Designing a nanobody against a winged helix DNA-binding protein

The target was a winged helix DNA-binding protein from Actinomycetes, and the binder was a 117-residue nanobody. The structures and binding effects described here all came from computation, with nothing measured in a lab. Residues are numbered sequentially along each chain, not by an antibody scheme.

Target sequence: MAATLGELAGLLIGRASRLERAIGAALSGTPLGAPHWLVLTALHGRADGATMSDVAQLVSLPAATLTRSVDRLVDHALVHRTLDGADRRRVLVGLTDRGRTTYDEHRAAVETALAAELDALAGWEREALRGLLTRTP

Starting design: QVQLVESGGGLVQSGDSLRLSCTASGRSIKNYWVGWYRQAPGKRRELVADIWSSGKIGYADSVKGRFTISRDNTKDTVYLQMNSLKPEDTAVYYCNADSARSDDEYWGKGTQVTVSS

Modelled complex:
């Protein structure tokens, strides 16, 4: 029997749930979960900060989830908001020094946990999967 | 459910010390991230000090060297020892407990600290 769209959806949902749990477990002892980690990852590579629109393009989270995640990171002093000097109507988000340190301290544990979840896939298979997933909005 | 009660606030002179306590009832907070926040009139609430369930501790630059946070899990209590108090430390101090495992977040009602010159 050919795979149905429902079967494919179930596989993707199940795998995403496993990855989220792996990230959460690797972050044990912190106030952070998978959505927070994805935001920190997106911001880690951006020294000048980013707009919420920029972060939304880097992180595939529902808009409400993204907003709540950034707010909680600000509350925990891991992320800060600033006004763009060139356009005071723009709000930039960026890592604090504490946020950068937190990311660096946990990065290896998270990457190890994710690698374990994807261990059955060779590197070329992971790249092929990335290609397939980026063609579906 | 968890209820957080702050105590230890009051009116003191510049240079004095106070110790704030945040005690949980209902459920243990030993596995929670606990933070002390303060809010002065007309200002945004700011994180002052926190202690993670792992034991990691952080301080705002404005209080480093003067304030010390500690946790006693046998009493479900987090302390903020505030030394060398300044008028700028005048604020309502709030305790917040947060768990990464759930969306559980709890706030106390706050305790007033007033430091006169």
């Amino acid at each position: 029997m050919a795979a149905t769209l429902g079967e494919l959806a179930g596989l993707l949902i199940g795998r995403a749930s496993r990855l989220e749990r792996a990230i959460g477990a690797a972050l044990s002892g912190t106030p952070l979960g998978a959505p927070h980690w994805l935001v920190l990852t997106a911001l880690h590579g951006r020294a000048d900060g980013a707009t919420m629109s920029d972060v939304a393009q880097l992180v595939s989270l529902p808009a409400a989830t993204l907003t709540r995640s950034v707010d909680r990171l600000v509350d925990h002093a891991l992320v800060h908001r600033t006004l763009d000097g060139a356009d005071r109507r723009r709000v930039l988000v960026g890592l604090t020094d504490r946020g950068r340190t937190t990311y660096d301290e946990h990065r290896a544990a998270v990457e190890t946990a994710l690698a374990a979840e994807l261990d059955a896939l060779a590197g070329w298979e992971r790249e092929a999967l990335r290609g397939l997933l980026t063609r579906t909005p | 459910q968890v209820q957080l009660v702050e105590s230890g606030g009051g009116l003191v002179q510049s240079g004095d010390s106070l110790r704030l306590s945040c005690t949980a009832s209902g459920r243990s907070i030993k596995n929670y991230w606990v933070g002390w926040y303060r809010q002065a009139p007309g200002k945004r609430r700011e994180l002052v000090a926190d202690i993670w369930s792992s034991g990691k501790i952080g301080y705002a630059d404005s209080v480093k060297g003067r304030f010390t946070i500690s946790r006693d899990n046998t009493k479900d209590t987090v302390y903020l020892q505030m030394n060398s108090l300044k008028p700028e430390d005048t604020a309502v101090y709030y305790c917040n407990a947060d768990s990464a495992r759930s969306d559980d977040e709890y706030w106390g009602k706050g305790t007033q600290v007033t430091v006169s010159s």

The starting design sat across a target loop, around G29 to P31, and the neighbouring helices. From the binder's CDR2, W52 lay against target T30, P31, R98 and T102, while S53 and S54 met G29. Binder D50 and K56 formed salt bridges with target R98 and E105, respectively. W33 in CDR1 and A100 in CDR3 rested on target P31, binder D98 engaged target R72 and H76, and framework Y37 hydrogen-bonded to the backbone of target D75.

1. The first change, S102G, removed a CDR3 side chain that only grazed target R72. Given this change, the model expected essentially unaltered binding. The glycine brushed target H36 instead, suggesting the serine had contributed little. The starting design was kept.

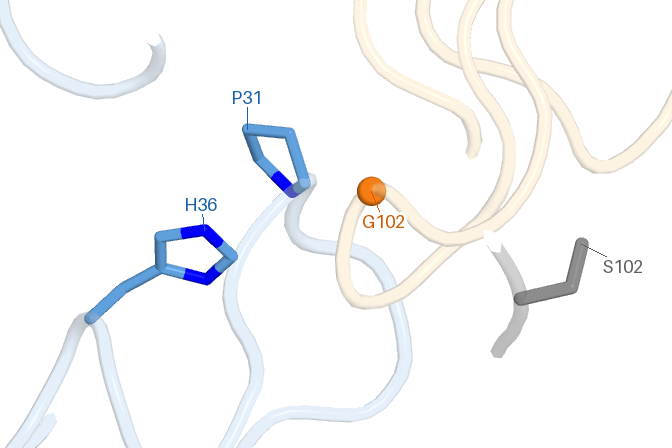
S102G near target P31 and H36, with the old binder laid onto the new pose, the old side chain gray, the new residue orange and the target blue. Throughout, dashed lines are the polar contacts of just the one model drawn; the text counts only contacts that most of the models share.

2. D50Y/D98Q replaced two binder aspartates: D50, paired with target R98, and D98, which paired with target R72 and hydrogen-bonded to H76. For this variant, predicted binding was far worse. No reliable pose emerged, and it was dropped. Neither replacement could balance an arginine's charge, though the two effects could not be separated.

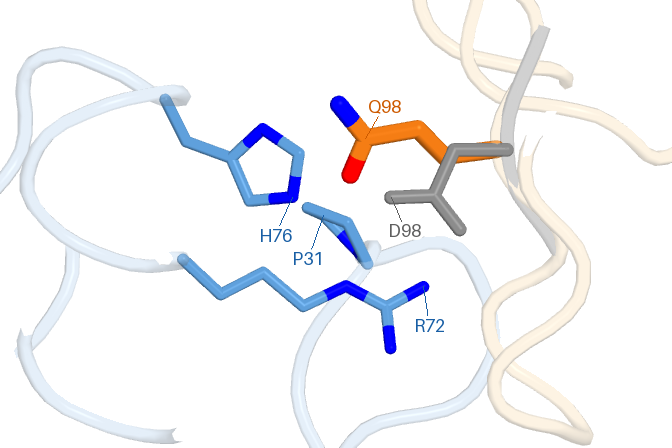
D98Q laid onto the earlier pose, beside target P31, R72 and H76.

3. S54N/D98N altered the serine against target G29 and the aspartate that held R72 and H76. Here the changes kept predicted binding about steady, and they were not carried forward. N54 still lay against G29, N98 only skimmed target P31, R72 and H76, and binder L47 picked up H76. The salt bridge to R72 was apparently dispensable in this setting.

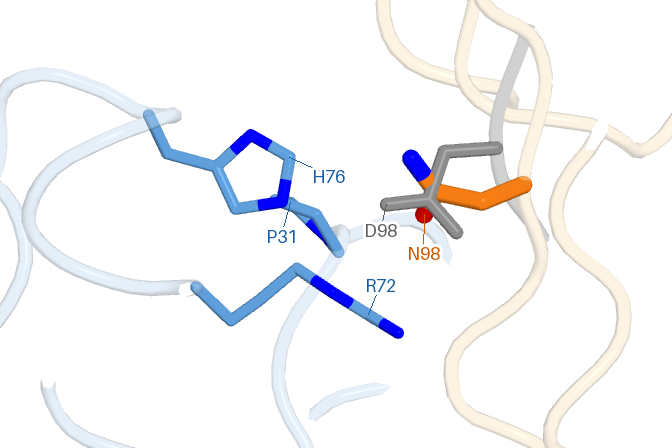
D98N with target P31, R72 and H76.

4. D50S/S54T changed the binder's partners for target R98 and G29. With this pair, predicted affinity fell sharply. The variant had no dependable pose and was discarded. Serine is short and neutral, so losing the salt bridge was a plausible cause, but the threonine could have shared the blame.

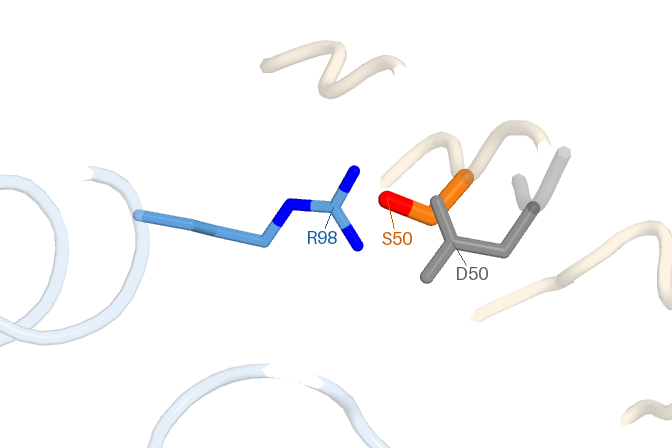
D50S with target R98.

5. S99V/S102G changed two CDR3 serines, the first without a stable contact and the second barely reaching target R72. The model expected much the same binding. V99 just brushed target P31 and G102 held no lasting contact, so both seemed peripheral. The starting design remained the best so far.

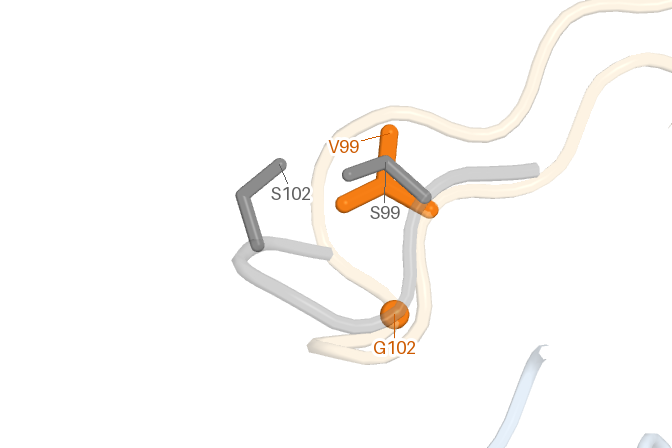
S99V/S102G with the old binder laid onto the new pose and no target residue close enough to draw.

6. W52G/A100G removed the tryptophan spanning target T30, P31, R98 and T102, along with the methyl group resting on P31. This variant was predicted to bind far worse and was set aside without a credible pose. Losing the broad ring probably stripped away much of the packing, although W52G was not tested alone.

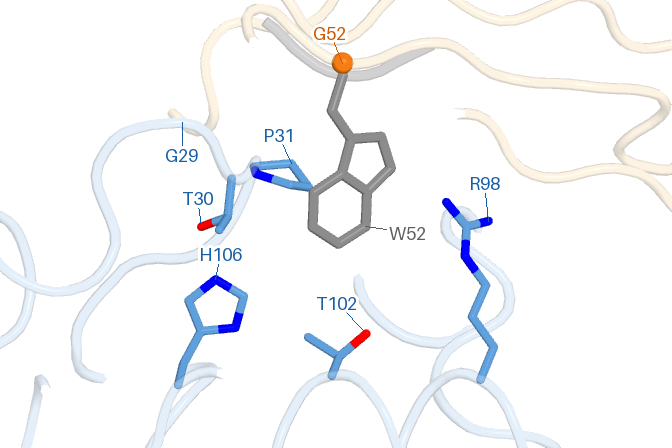
W52G laid onto the earlier pose, among target G29, T30, P31, R98, T102 and H106.

7. S99Y put a large ring where the binder had no consistent contact. The change left predicted binding about level and was not kept. The tyrosine only grazed target R72, while the binder's E105 settled against that arginine. Extra bulk at 99 seemed to find little to hold.

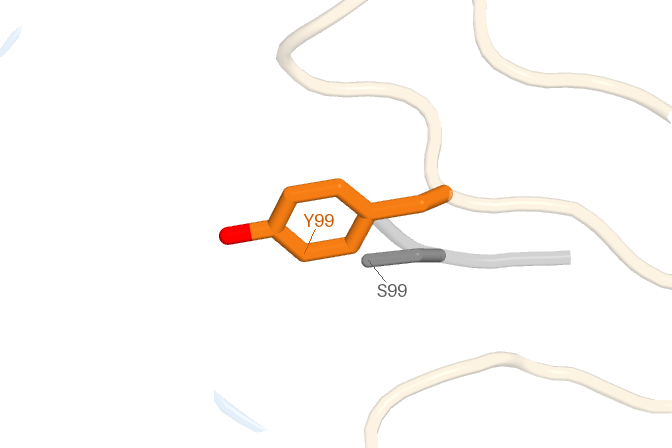
S99Y, with no target residue close enough to draw.

8. R101K/E105Y replaced two CDR3 residues, neither in steady contact with the target. With these changes, predicted affinity rose, making this the best design so far. K101 formed a backbone hydrogen bond to target R72, while Y105 lay against R72 and D75 and hydrogen-bonded to D75. Tyrosine plausibly suited the spot by offering a flat face to the arginine and a hydroxyl to the aspartate, though either change could have helped.

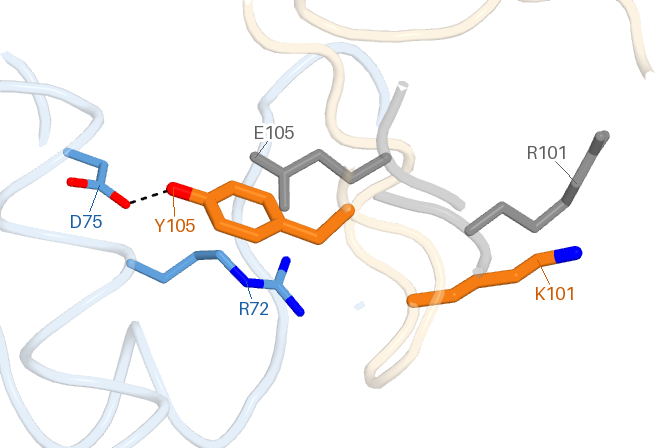
R101K/E105Y with target R72 and D75.

9. A100V enlarged a binder alanine that now touched target P31 and L32. Given this change, the model expected improved binding, and it was carried forward. Valine kept both contacts and also reached target H36. Its extra methyl groups probably filled the space beside the nonpolar loop residues more snugly.

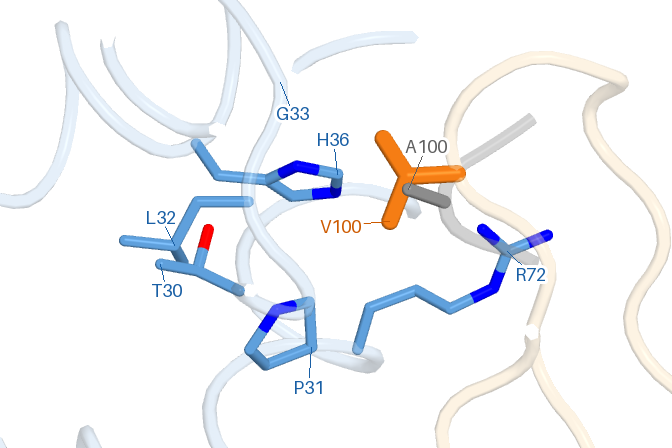
A100V among target T30, P31, L32, G33, H36 and R72.

10. K101R/Y105G reverted the lysine, by now only brushing target S28, and removed the tyrosine engaging R72 and D75. For this variant, modelled binding was worse, so it was dropped. Neither new residue held a contact, and binder V100 lost target H36. The tyrosine had done more at the interface, making its removal the likelier cause.

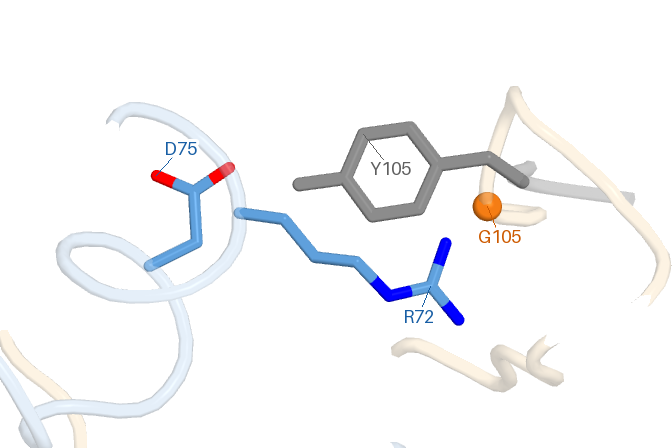
Y105G with target R72 and D75.

11. D50Y/D98L replaced the aspartate facing target R98 and the one facing R72 and H76. Here the pair lowered predicted binding drastically, left no trustworthy pose and was rejected. Every variant lacking D50 had fared this way, whereas D98N had been tolerated. That pointed toward D50, although it was never changed alone.

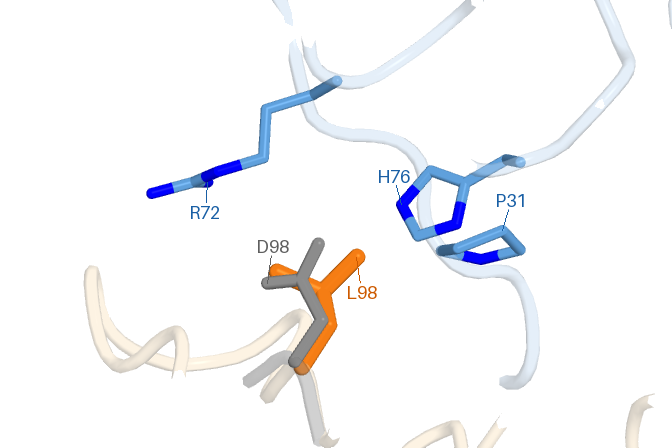
D98L laid onto the earlier pose, beside target P31, R72 and H76.

12. S54T/Y105L changed a serine that now hydrogen-bonded to the backbone of target G29, plus the tyrosine at R72 and D75. Predicted affinity fell steeply, and the variant was abandoned. T54 and L105 still touched G29 and R72, but their hydrogen bonds were gone. Binder W52 also lost target R98, while L47 gained A77. Packing alone apparently could not replace the polar contacts.

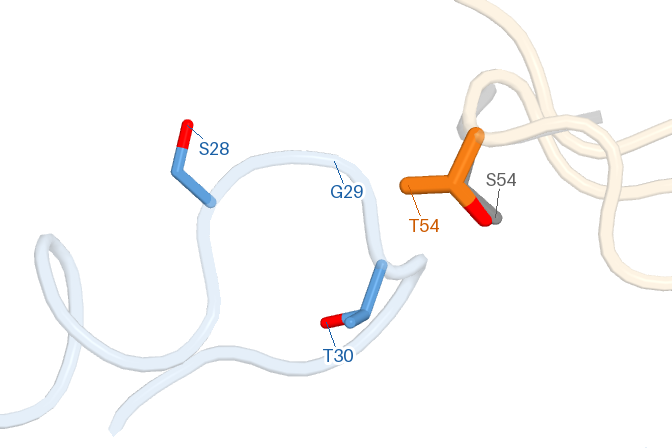
S54T with target S28, G29 and T30.

13. S53T/Y105F added a methyl group to another serine bonded to target G29 and took the hydroxyl off the tyrosine bonded to D75. The model expected diminished binding, so neither was kept. T53 retained its hydrogen bond, whereas F105 lay on R72 without bonding to D75. The missing hydroxyl was the likelier cost, and new contacts from binder R45 to target D75 and from L47 to A77 did not make up for it.

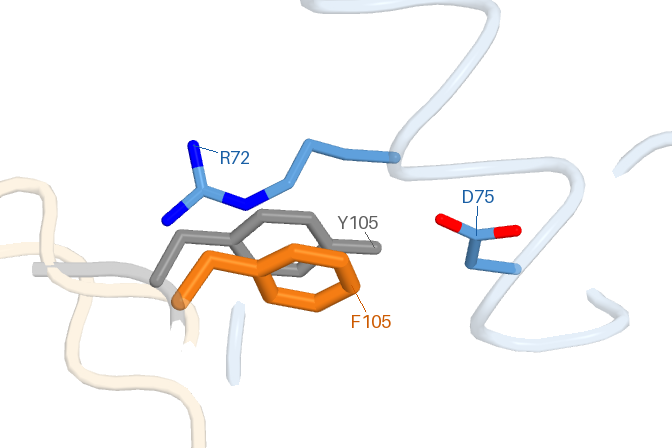
Y105F with target R72 and D75.

14. S53Y/Y105N changed the same two residues, the partners of target G29 and of R72 and D75. This variant was predicted to bind far worse and was discarded with no convincing pose. A ring at 53 may have crowded the target loop, and asparagine at 105 lacked tyrosine's reach and flat surface.

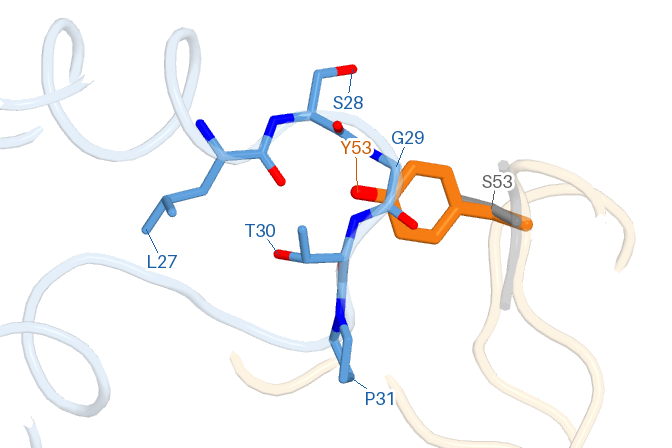
S53Y laid onto the earlier pose, beside target L27, S28, G29, T30 and P31.

15. V100G removed the side chain nestled against target P31, L32 and H36. Here the change lowered predicted binding, and valine stayed. Glycine only skimmed the site, and binder S54 lost its hydrogen bonds to G29, although K101 regained its backbone bond to R72. The valine probably helped seat the binder on the whole loop.

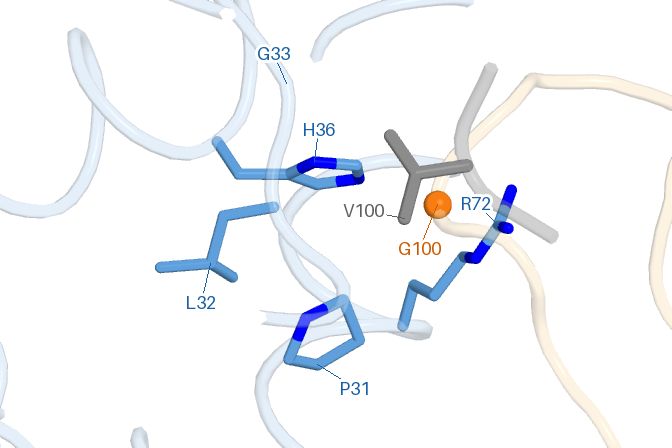
V100G among target P31, L32, G33, H36 and R72.

16. S54T, on its own, altered the serine that touched and hydrogen-bonded to target G29. Predicted affinity fell, and the change was not adopted. T54 kept the touch but not the bonds, while binder W52 lost target R98 and V100 lost H36. Branching so near the backbone may have hindered a close approach. The drop was smaller than in variant 12, suggesting Y105L had added to that loss.

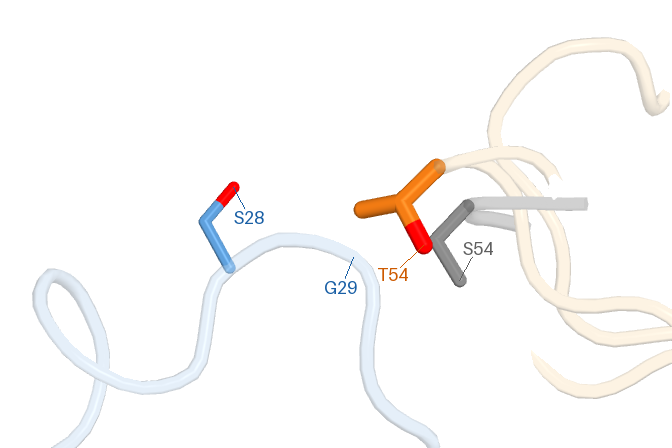
S54T with target S28 and G29.

17. W33A/G58N trimmed the CDR1 tryptophan lying on target P31 and H76 and added a side chain where the binder barely reached target R98. The model expected greatly improved binding, and both changes were kept. A33 still touched P31, and N58 rested against R98. Binder W52 gained target L78, S53 added a backbone hydrogen bond with G29, and D98 reached P31, though V100 lost H36. Removing the ring may have let the binder settle closer, but neither change was tested alone.

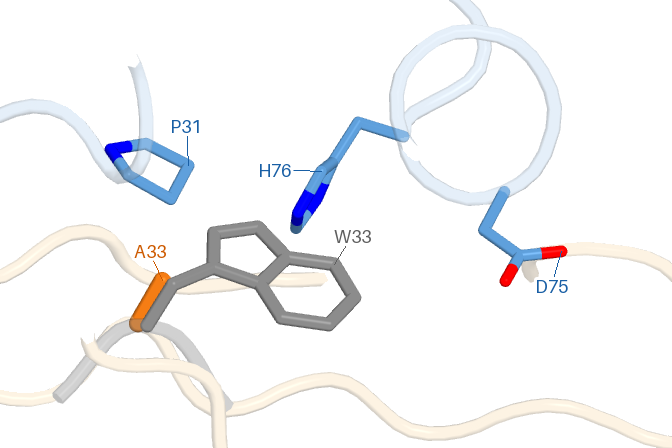
W33A with target P31, D75 and H76.

That variant was the best overall. It carried W33A/G58N/A100V/R101K/E105Y and, with a confidently modelled interface, was predicted to bind far better than the starting design.

Final design: QVQLVESGGGLVQSGDSLRLSCTASGRSIKNYAVGWYRQAPGKRRELVADIWSSGKINYADSVKGRFTISRDNTKDTVYLQMNSLKPEDTAVYYCNADSVKSDDYYWGKGTQVTVSS

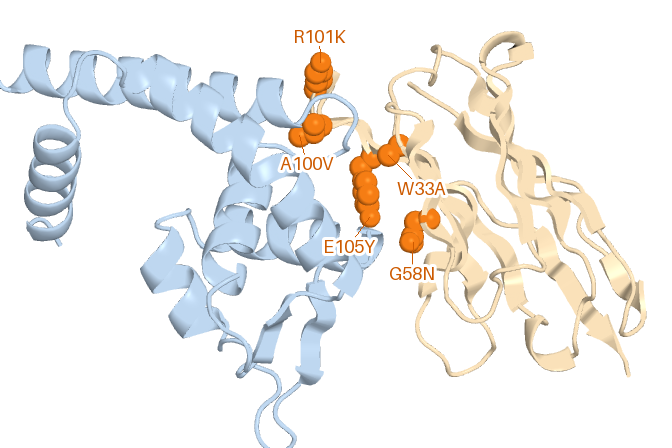
The final complex, with the target pale blue, the binder pale orange and side chains that differ from the start as orange spheres.

Against this target, the predictions favor a close fit around the G29 to L32 loop: serines at binder positions 53 and 54 to bond with G29, tryptophan at 52 over P31, and valine at 100 against P31 and L32. They favor aspartate at binder 50 facing target R98, and tyrosine at 105 to lie on R72 and bond with D75. Alanine at 33 and asparagine at 58 were favored as a pair. Binder Y37 and K56 kept their polar contacts but went untested, while positions 99 and 102 mattered little and 98 tolerated asparagine. The predictions argue against threonine at 54 and glycine at 100 and, less directly because these came in pairs, against bulk at 53 or giving up D50, W52 or the hydroxyl of Y105.